Interviewer: What is the target?

Designer: A bacterial protein containing a carboxymuconolactone decarboxylase-like domain.

Interviewer: Here is the target sequence: MAIISSLEKEQVPEIARQIYEDFEKTGKKVPEWVKVMAHRPEILKEFYELFKTIMAKGVVSPKLKWKIAYVISEANKCPFCVDVTTVMLKKMGASDEEIKEAKELKNLTEKEKETIELVKEVTEKANVCTPELFEKMKEDFSEPEIVEIVSIIGLFNYINRFNNTFCILPE

And the starting binder, an 84-residue miniprotein: SLKERLYNALLEALKKAIEGDEELRKEVADYAYVAFQAFGIEVSFDPDDPDSLTLDEEVDIDEFSEDDKETIEKMIEKLEEKIQ

Co-folded model of the target and the binder:
């Protein structure tokens, strides 16, 4: 039983309807989280645009971004997001072993290891202000890349919590 | 080009999906979603009309980094395997 009703495209104002159409134009079903968040269409609009800006654009490689998203989602035990990020990685050519290695911090490039260690630290601890974590990262990443990585951490912690709180599961 | 290769793979998969392959229908949707959400490549189609398939005309995959082009190529190869 859904905690919050899923709104259909006909029940939402134009600002939200465009987002439904964005999913449908690629043949995807509109996800339940979109239909739930659409009760606040301005929140949905701003979140969707931020999501696209962080994940579909930018300066960090897409494969690394989606590995980050996967690791966060595993740490937060968000089954919907684990499923989505796993599908994304597999479609980009990642094997089951490669995905497992990201979770377990094994056989990673130095850049991947630095990033995933930061991701786990920020996700699992309540307060992280550890400047020395960034000394090494600043040698391997530009400041725009570091800001983007931290932004992904916030984004996926946001949506993992949204989905878990409303009991949104894989379809 | 990689863009042309992606278009042709999606088109062929969509044609087979329309002929009744529901698993491939889901795969086409998933790969279109990955193209958009990972690389910003907008894909649009009516799932029942292969002539409706469009890729974002303004995206130039040749301008992507070499690592990103390699990842896109692997994605296309995975999709092509599903068509076989």
């Amino acid at each position: 039983m859904a905690i919050i009703s899923s709104l259909e495209k006909e029940q939402v104002p134009e600002i939200a309807r465009q987002i439904y159409e964005d999913f449908e134009k690629t043949g995807k079903k509109v996800p339940e989280w979109v239909k739930v968040m659409a009760h606040r269409p301005e929140i949905l609009k701003e979140f969707y645009e931020l999501f696209k800006t962080i994940m579909a654009k930018g300066v960090v490689s897409p494969k690394l971004k989606w590995k980050i998203a996967y690791v966060i989602s595993e740490a937060n035990k968000c089954p919907f997001c684990v499923d989505v990020t796993t599908v994304m990685l597999k479609k980009m050519g990642a094997s089951d072993e490669e995905i497992k290695e990201a979770k377990e911090l094994k056989n990673l490039t130095e850049k991947e290891k630095e990033t995933i260690e930061l991701v786990k630290e920020v996700t699992e601890k309540a307060n992280v202000c550890t400047p020395e974590l960034f000394e090494k990262m600043k040698e391997d990443f530009s400041e725009p890349e570091i800001v983007e990585i931290v932004s992904i951490i916030g984004l996926f912690n946001y949506i993992n919590r949204f989905n878990n709180t409303f009991c949104i599961l894989p379809e | 080009s990689l863009k042309e290769r992606l278009y042709n793979a999606l088109l062929e998969a969509l044609k087979k999906a329309i002929e009744g392959d529901e698993e491939l229908r889901k795969e086409v949707a998933d790969y279109a979603y990955v193209a958009f959400q990972a690389f910003g490549i907008e894909v649009s189609f009516d799932p029942d009309d292969p002539d409706s398939l469009t890729l974002d005309e303004e995206v130039d995959i040749d301008e992507f980094s070499e690592d990103d082009k390699e990842t896109i190529e692997k994605m296309i190869e995975k999709l092509e395997e599903k068509i076989q």

Where do they meet?

Designer: On a mostly helical site. The target offers hydrophobic F23, M88 and M92, a loop from T26 to K28, and lysines including K25, K52 and K91. The binder uses its second and third helices and the loop between them. All the structures and outcomes here are computed predictions, not laboratory measurements.

Interviewer: We compare each variant with the reference, the best design so far. Would the binder edits V34->I, F36->W, A38->N and F45->M disrupt binding?

Designer: Yes, predicted binding weakens. I34 keeps the old contacts, W36 also reaches target D22, and N38 hydrogen-bonds to target W66 and K57. But M45 loses the backbone hydrogen bond to target K25, which may outweigh those gains.

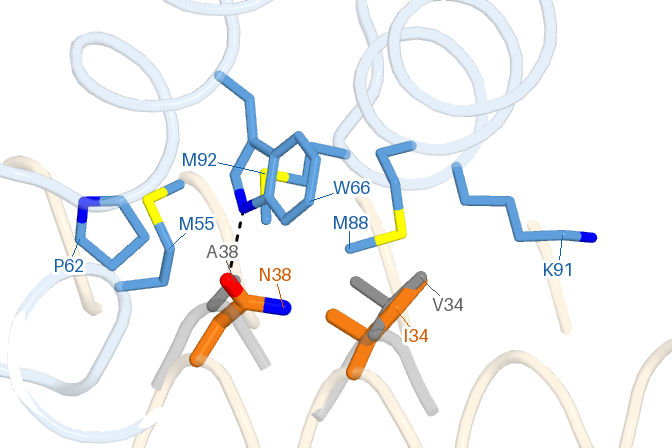
Binder edits A38->N and V34->I near target W66, M88 and M92, with old side chains gray, new ones orange and target residues blue. Here and below, any dashes link polar atoms that lie close in one sampled model; only those that persist from model to model count as bonds in the text.

Interviewer: True or false: E27->F, D68->E and K74->R strengthen binding.

Designer: False; predicted binding gets much weaker. E68 gains a salt bridge to target K57, and R74 bonds to target G93's backbone. However, F27 cannot keep the salt bridge to target K91, a plausible cost.

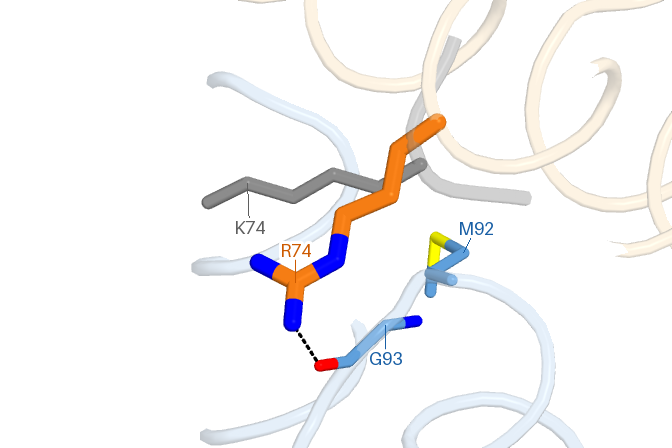
K74->R beside target M92 and G93.

Interviewer: Does V34->T make the binder stickier?

Designer: No, it is predicted to be about equally sticky. Threonine resembles valine in shape but carries a hydroxyl. Its contact shifts from target M88 and K91 to T26, and binder E27 loses its salt bridge, with little net effect.

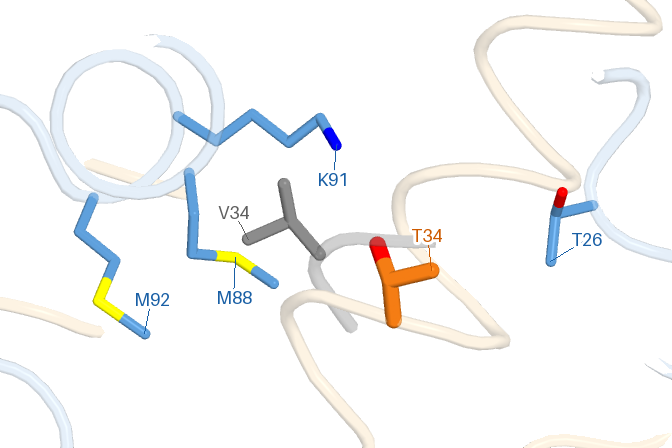
V34->T with target T26, M88 and K91.

Interviewer: Would A32->R, G40->A, S44->E and F45->L leave binding unaffected?

Designer: No, predicted binding drops sharply, and the binder has no reliable placement. In the reference, G40 and F45 make backbone hydrogen bonds to target A56 and K25. Glycine permits turns that alanine resists, so the loop may be disturbed, but no edit can be singled out.

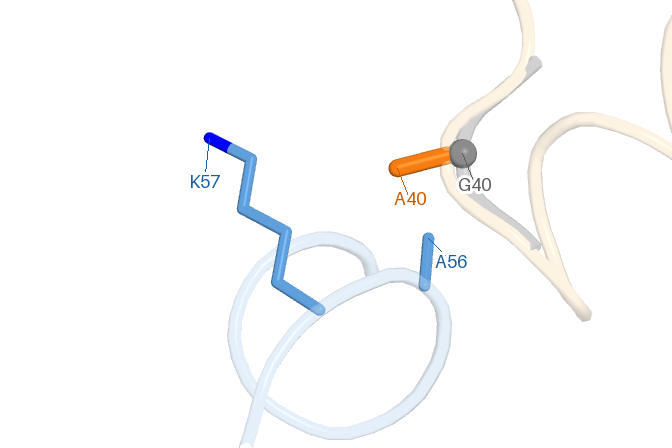
G40->A near target A56 and K57, laid onto the reference pose.

Interviewer: Would E27->D, D30->L and S44->R disrupt binding?

Designer: Yes, severely, in the prediction. D27 still pairs with target K91, but L30 gives up the salt bridge to target K28, and R44 brings positive charge near target K25. Both changes seem ill-suited to a lysine-rich surface.

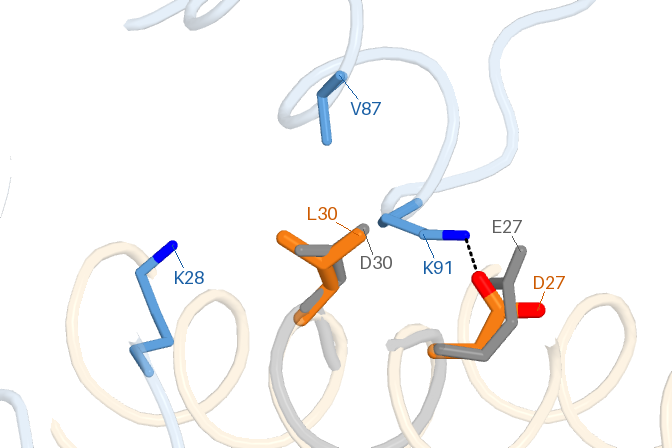
D30->L and E27->D with target K28, V87 and K91.

Interviewer: True or false: Y31->W strengthens binding.

Designer: False; computed binding is far weaker. The tyrosine rests against target K91, whereas tryptophan finds no lasting contact. As this edit stands alone, I infer that tyrosine's fit against the long lysine side chain matters.

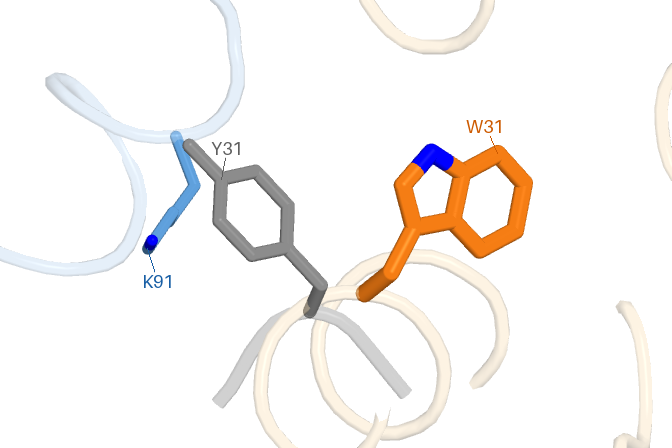
Y31->W beside target K91.

Interviewer: Do A32->P, F36->R and A38->R make it stickier?

Designer: No, far less sticky by prediction, and the docking becomes uncertain. Proline can break the binder's second helix, R36 would put positive charge by target K52, and R38 may crowd the space near target W66 and M92. Any could contribute.

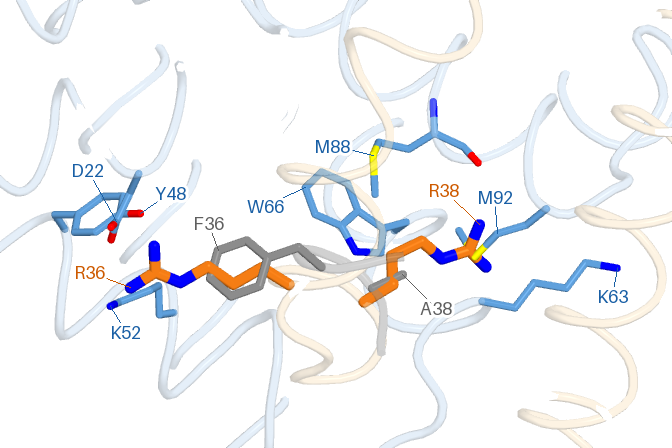
A38->R and F36->R near target K52, W66 and M92, laid onto the reference pose.

Interviewer: Would A29->S, A32->V, D68->E and K78->R leave binding unaffected?

Designer: Yes, essentially unaffected in the model. S29 bonds to the target backbone at T26, and R78 at K90, G93 and A94. V32 still touches target T26, and E68 pairs with target K57. Binder F39 loses target M92, though. Added hydrogen bonds need not bring a net gain.

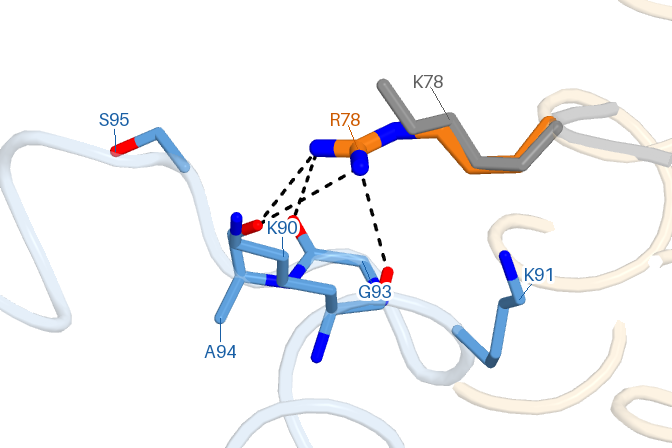
K78->R with target K90, G93 and A94.

Interviewer: Would E27->D alone disrupt binding?

Designer: No, predicted binding looks undisturbed, and the starting design remains the reference. The shorter acid keeps the salt bridge to target K91. That suggests the earlier loss with D27 owes more to D30->L, S44->R or the combination.

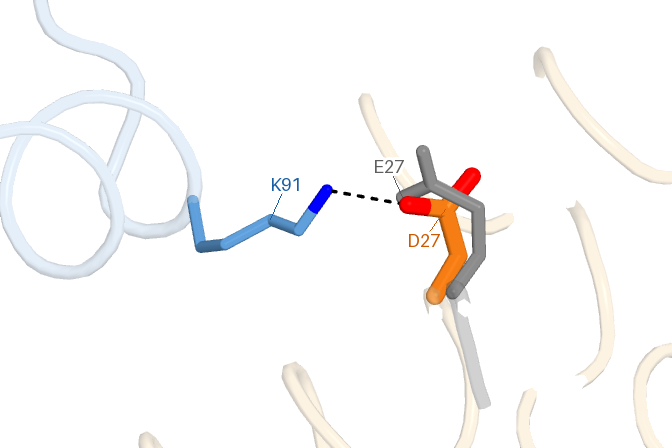
E27->D beside target K91.

Interviewer: True or false: A29->Q, Y33->F, V34->T and Q37->F strengthen binding.

Designer: True, predicted binding improves, and all four carry into the new reference. Where glutamine only grazes the target, F37 nestles against target Y48 and F51, and its backbone bonds to W66. Q29 bonds to target G27's backbone, while F33 and T34 keep their predecessors' contacts. Filling the aromatic patch is an appealing explanation, but that edit isn't isolated.

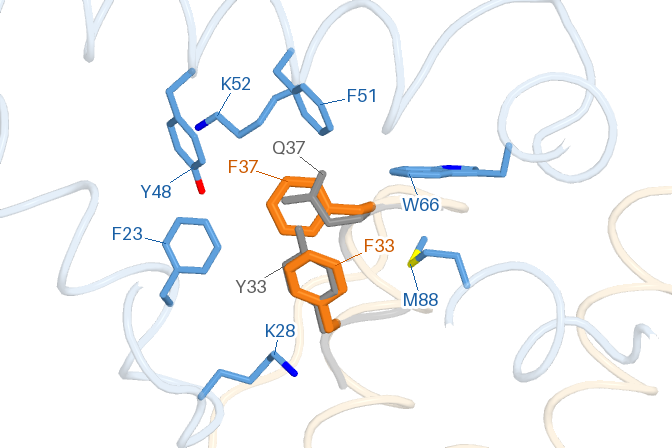
Q37->F and Y33->F with target F23, Y48, F51, W66 and M88.

Interviewer: Does K78->Q make it stickier?

Designer: Yes, it is predicted to be stickier, and becomes the reference. The lysine leans on target G93; glutamine instead hydrogen-bonds to the backbone of target K90 and K91, at a helix end. Arginine bonds in this area too, in a variant with no gain, so the advantage may lie in bonding without positive charge.

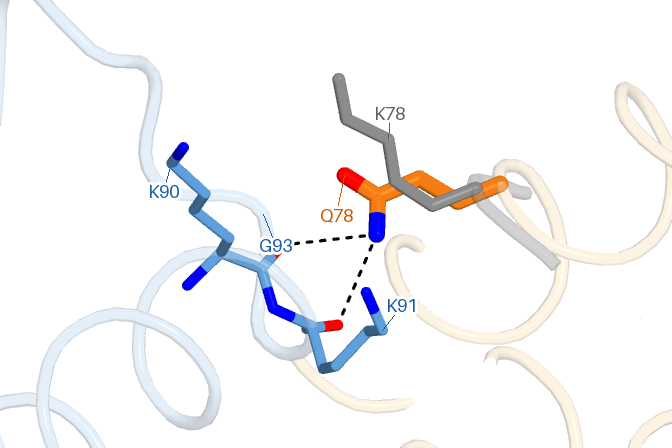
K78->Q with target K90, K91 and G93.

Interviewer: Would E27->Y, F33->W, S44->E and K74->N leave binding unaffected?

Designer: No, predicted binding drops. Y27 touches target K91 without a salt bridge, W33 loses target M88, and N74 loses target G93. E44 pairs with target K25, but binder E42 stops doing so, which looks like an exchange rather than a gain.

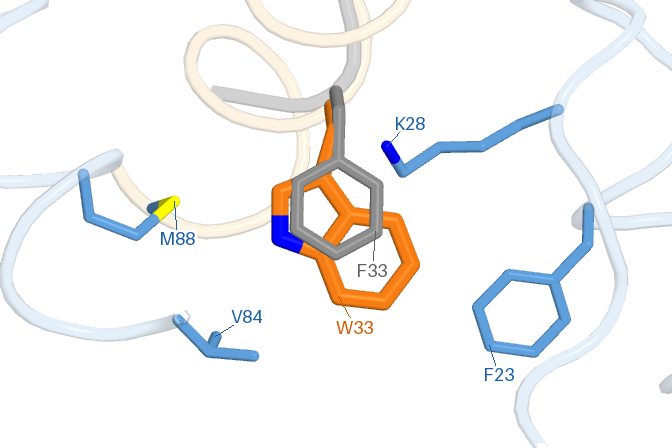
F33->W with target F23, K28 and M88.

Interviewer: Would F37->M, F39->I, V43->F and D68->N disrupt binding?

Designer: Yes, predicted binding falls steeply, with no dependable arrangement of the pair. The edits remove the rings that meet target Y48 and F51, and P62 and M92. That may undermine the hydrophobic center, though the other two edits could share responsibility.

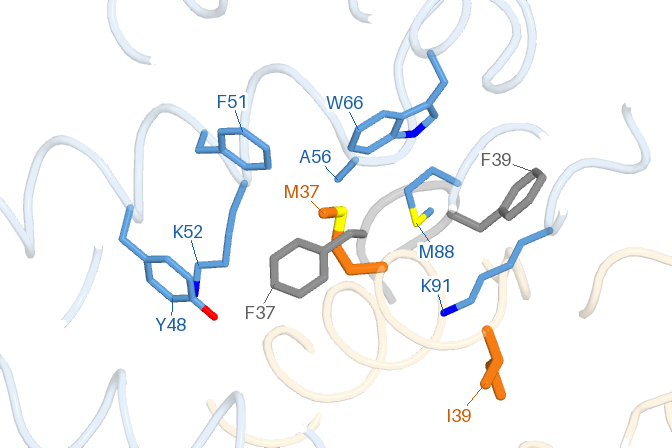
F37->M and F39->I near target Y48, F51 and W66, laid onto the reference pose.

Interviewer: True or false: D30->A, A32->V, F36->L and D68->M strengthen binding.

Designer: False; modelled binding gets much weaker. V32 and M68 keep their contacts, but L36 loses target K52 and A30 loses the salt bridge to target K28. Both variants replacing D30 fare badly, hinting that its charge matters, although each has other edits.

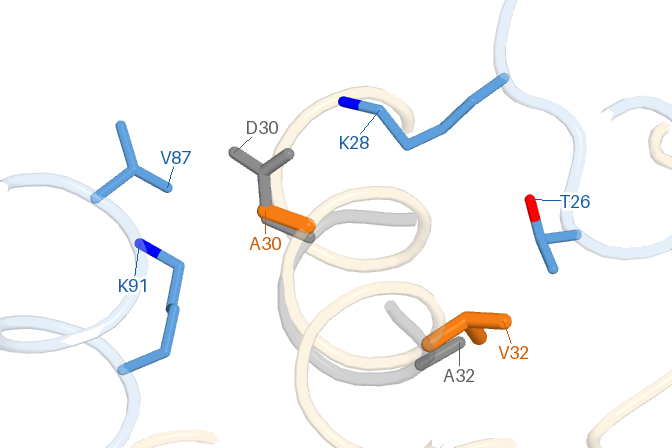
D30->A and A32->V with target T26, K28 and K91.

Interviewer: Do R25->M, F36->E and D67->E make it stickier?

Designer: Yes, stickier in the prediction, and all three enter the reference. Phenylalanine merely lies against target K52, whereas E36 forms salt bridges with target K25 and K52, despite the nearby acid of target D22. Binder M25 has no stable contact, and E67 only brushes target S61. E36 is thus the likeliest contributor, though the others could act indirectly.

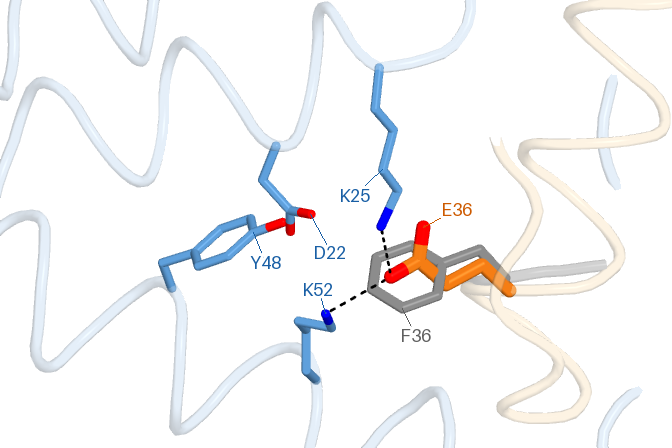
F36->E with target D22, K25 and K52.

Interviewer: Would F33->Q, T34->Y and F45->H leave binding unaffected?

Designer: No, predicted binding drops a long way. Q33 loses hydrophobic contact with target F23 and M88. The bulky Y34 reaches target M92, while binder F37 loses its backbone bond to target W66, perhaps through crowding. H45 keeps its bond to target K25 and adds one to T26, apparently without compensating.

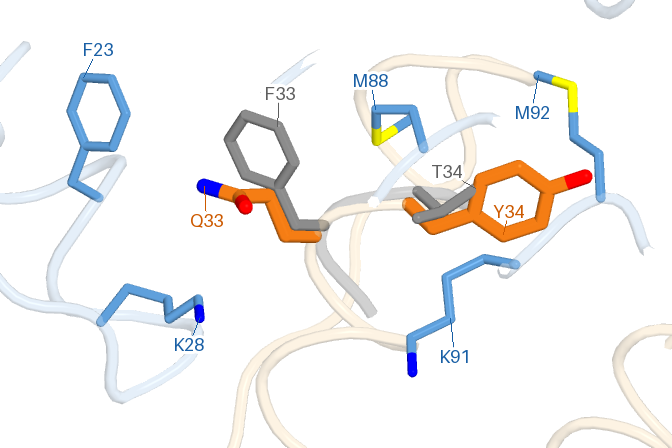
T34->Y and F33->Q with target F23, M88 and M92.

Interviewer: Would Y31->F, T34->V and F37->Y disrupt binding?

Designer: Yes, a large loss is predicted. V34 keeps its contacts, and Y37 even adds a hydrogen bond to target Y48. But F31 loses target K91, just as tryptophan does. That again suggests a preference for tyrosine at 31, without clearing Y37.

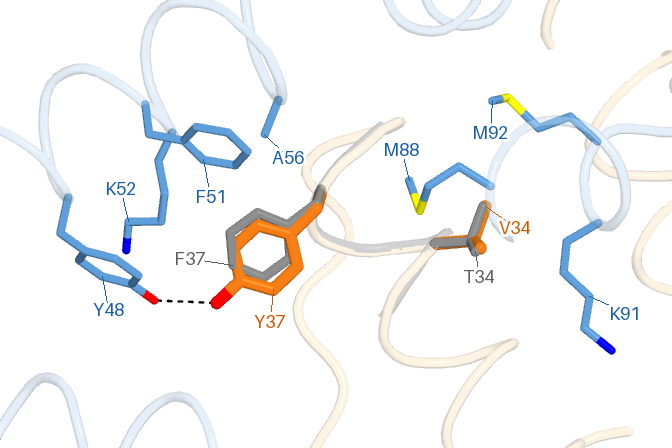
F37->Y and T34->V with target Y48, F51, M88 and K91.

Interviewer: True or false: K26->I, Q29->H, E42->P and E67->V strengthen binding.

Designer: False; predicted binding weakens. H29 keeps the bond that Q29 now makes to target T26's backbone, and neither I26 nor V67 holds a contact. P42 forfeits the salt bridge to target K25 and constrains the loop, making it the main suspect.

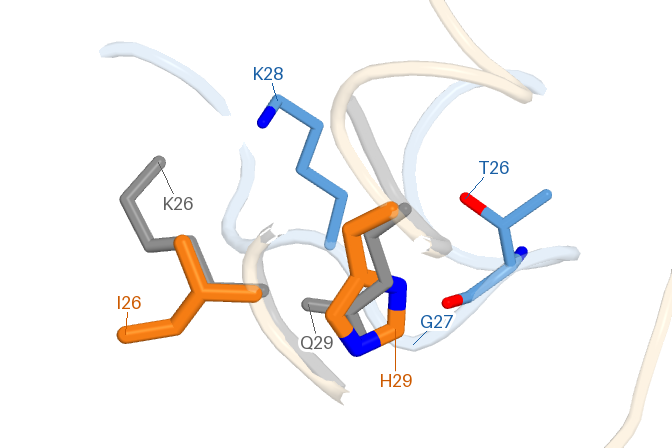
Q29->H and K26->I with target T26, G27 and K28.

Interviewer: Which design is best overall?

Designer: The reference carrying R25->M, A29->Q, Y33->F, V34->T, F36->E, Q37->F, D67->E and K78->Q. It is predicted to bind far better than the start, with a confidently modelled interface.

Its sequence is: SLKERLYNALLEALKKAIEGDEELMKEVQDYAFTAEFAFGIEVSFDPDDPDSLTLDEEVDIDEFSEEDKETIEKMIEQLEEKIQ

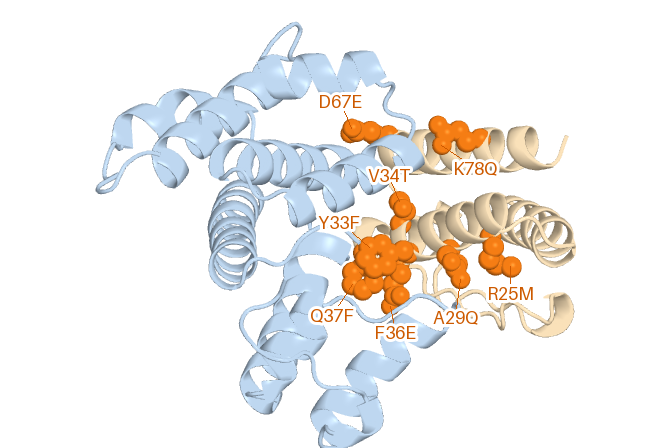
The final complex, with the target pale blue, the binder pale orange and side chains that differ from the start as orange spheres.

Interviewer: So what does this target want from a binder?

Designer: The predictions favor a hydrophobic center ringed by acids. Binder F33 meets target F23 and M88, F37 meets target Y48 and F51, and F39 meets target P62 and M92, with small residues at binder positions 34 and 38. Acids at binder 27, 30, 36 and 42 pair with target K91, K28, K52 and K25. Binder G40 and F45 supply backbone hydrogen bonds.

The clearest evidence, from single edits, favors tyrosine over tryptophan at 31 and glutamine over lysine at 78. Either acid serves at 27, and valine or threonine at 34.

More tentatively, since these edits come in groups, the predictions argue against removing those acids, placing arginine near the target's lysines, adding bulk at 34 or 38, replacing the central rings with nonaromatic side chains, and introducing proline into the binding helix or loop.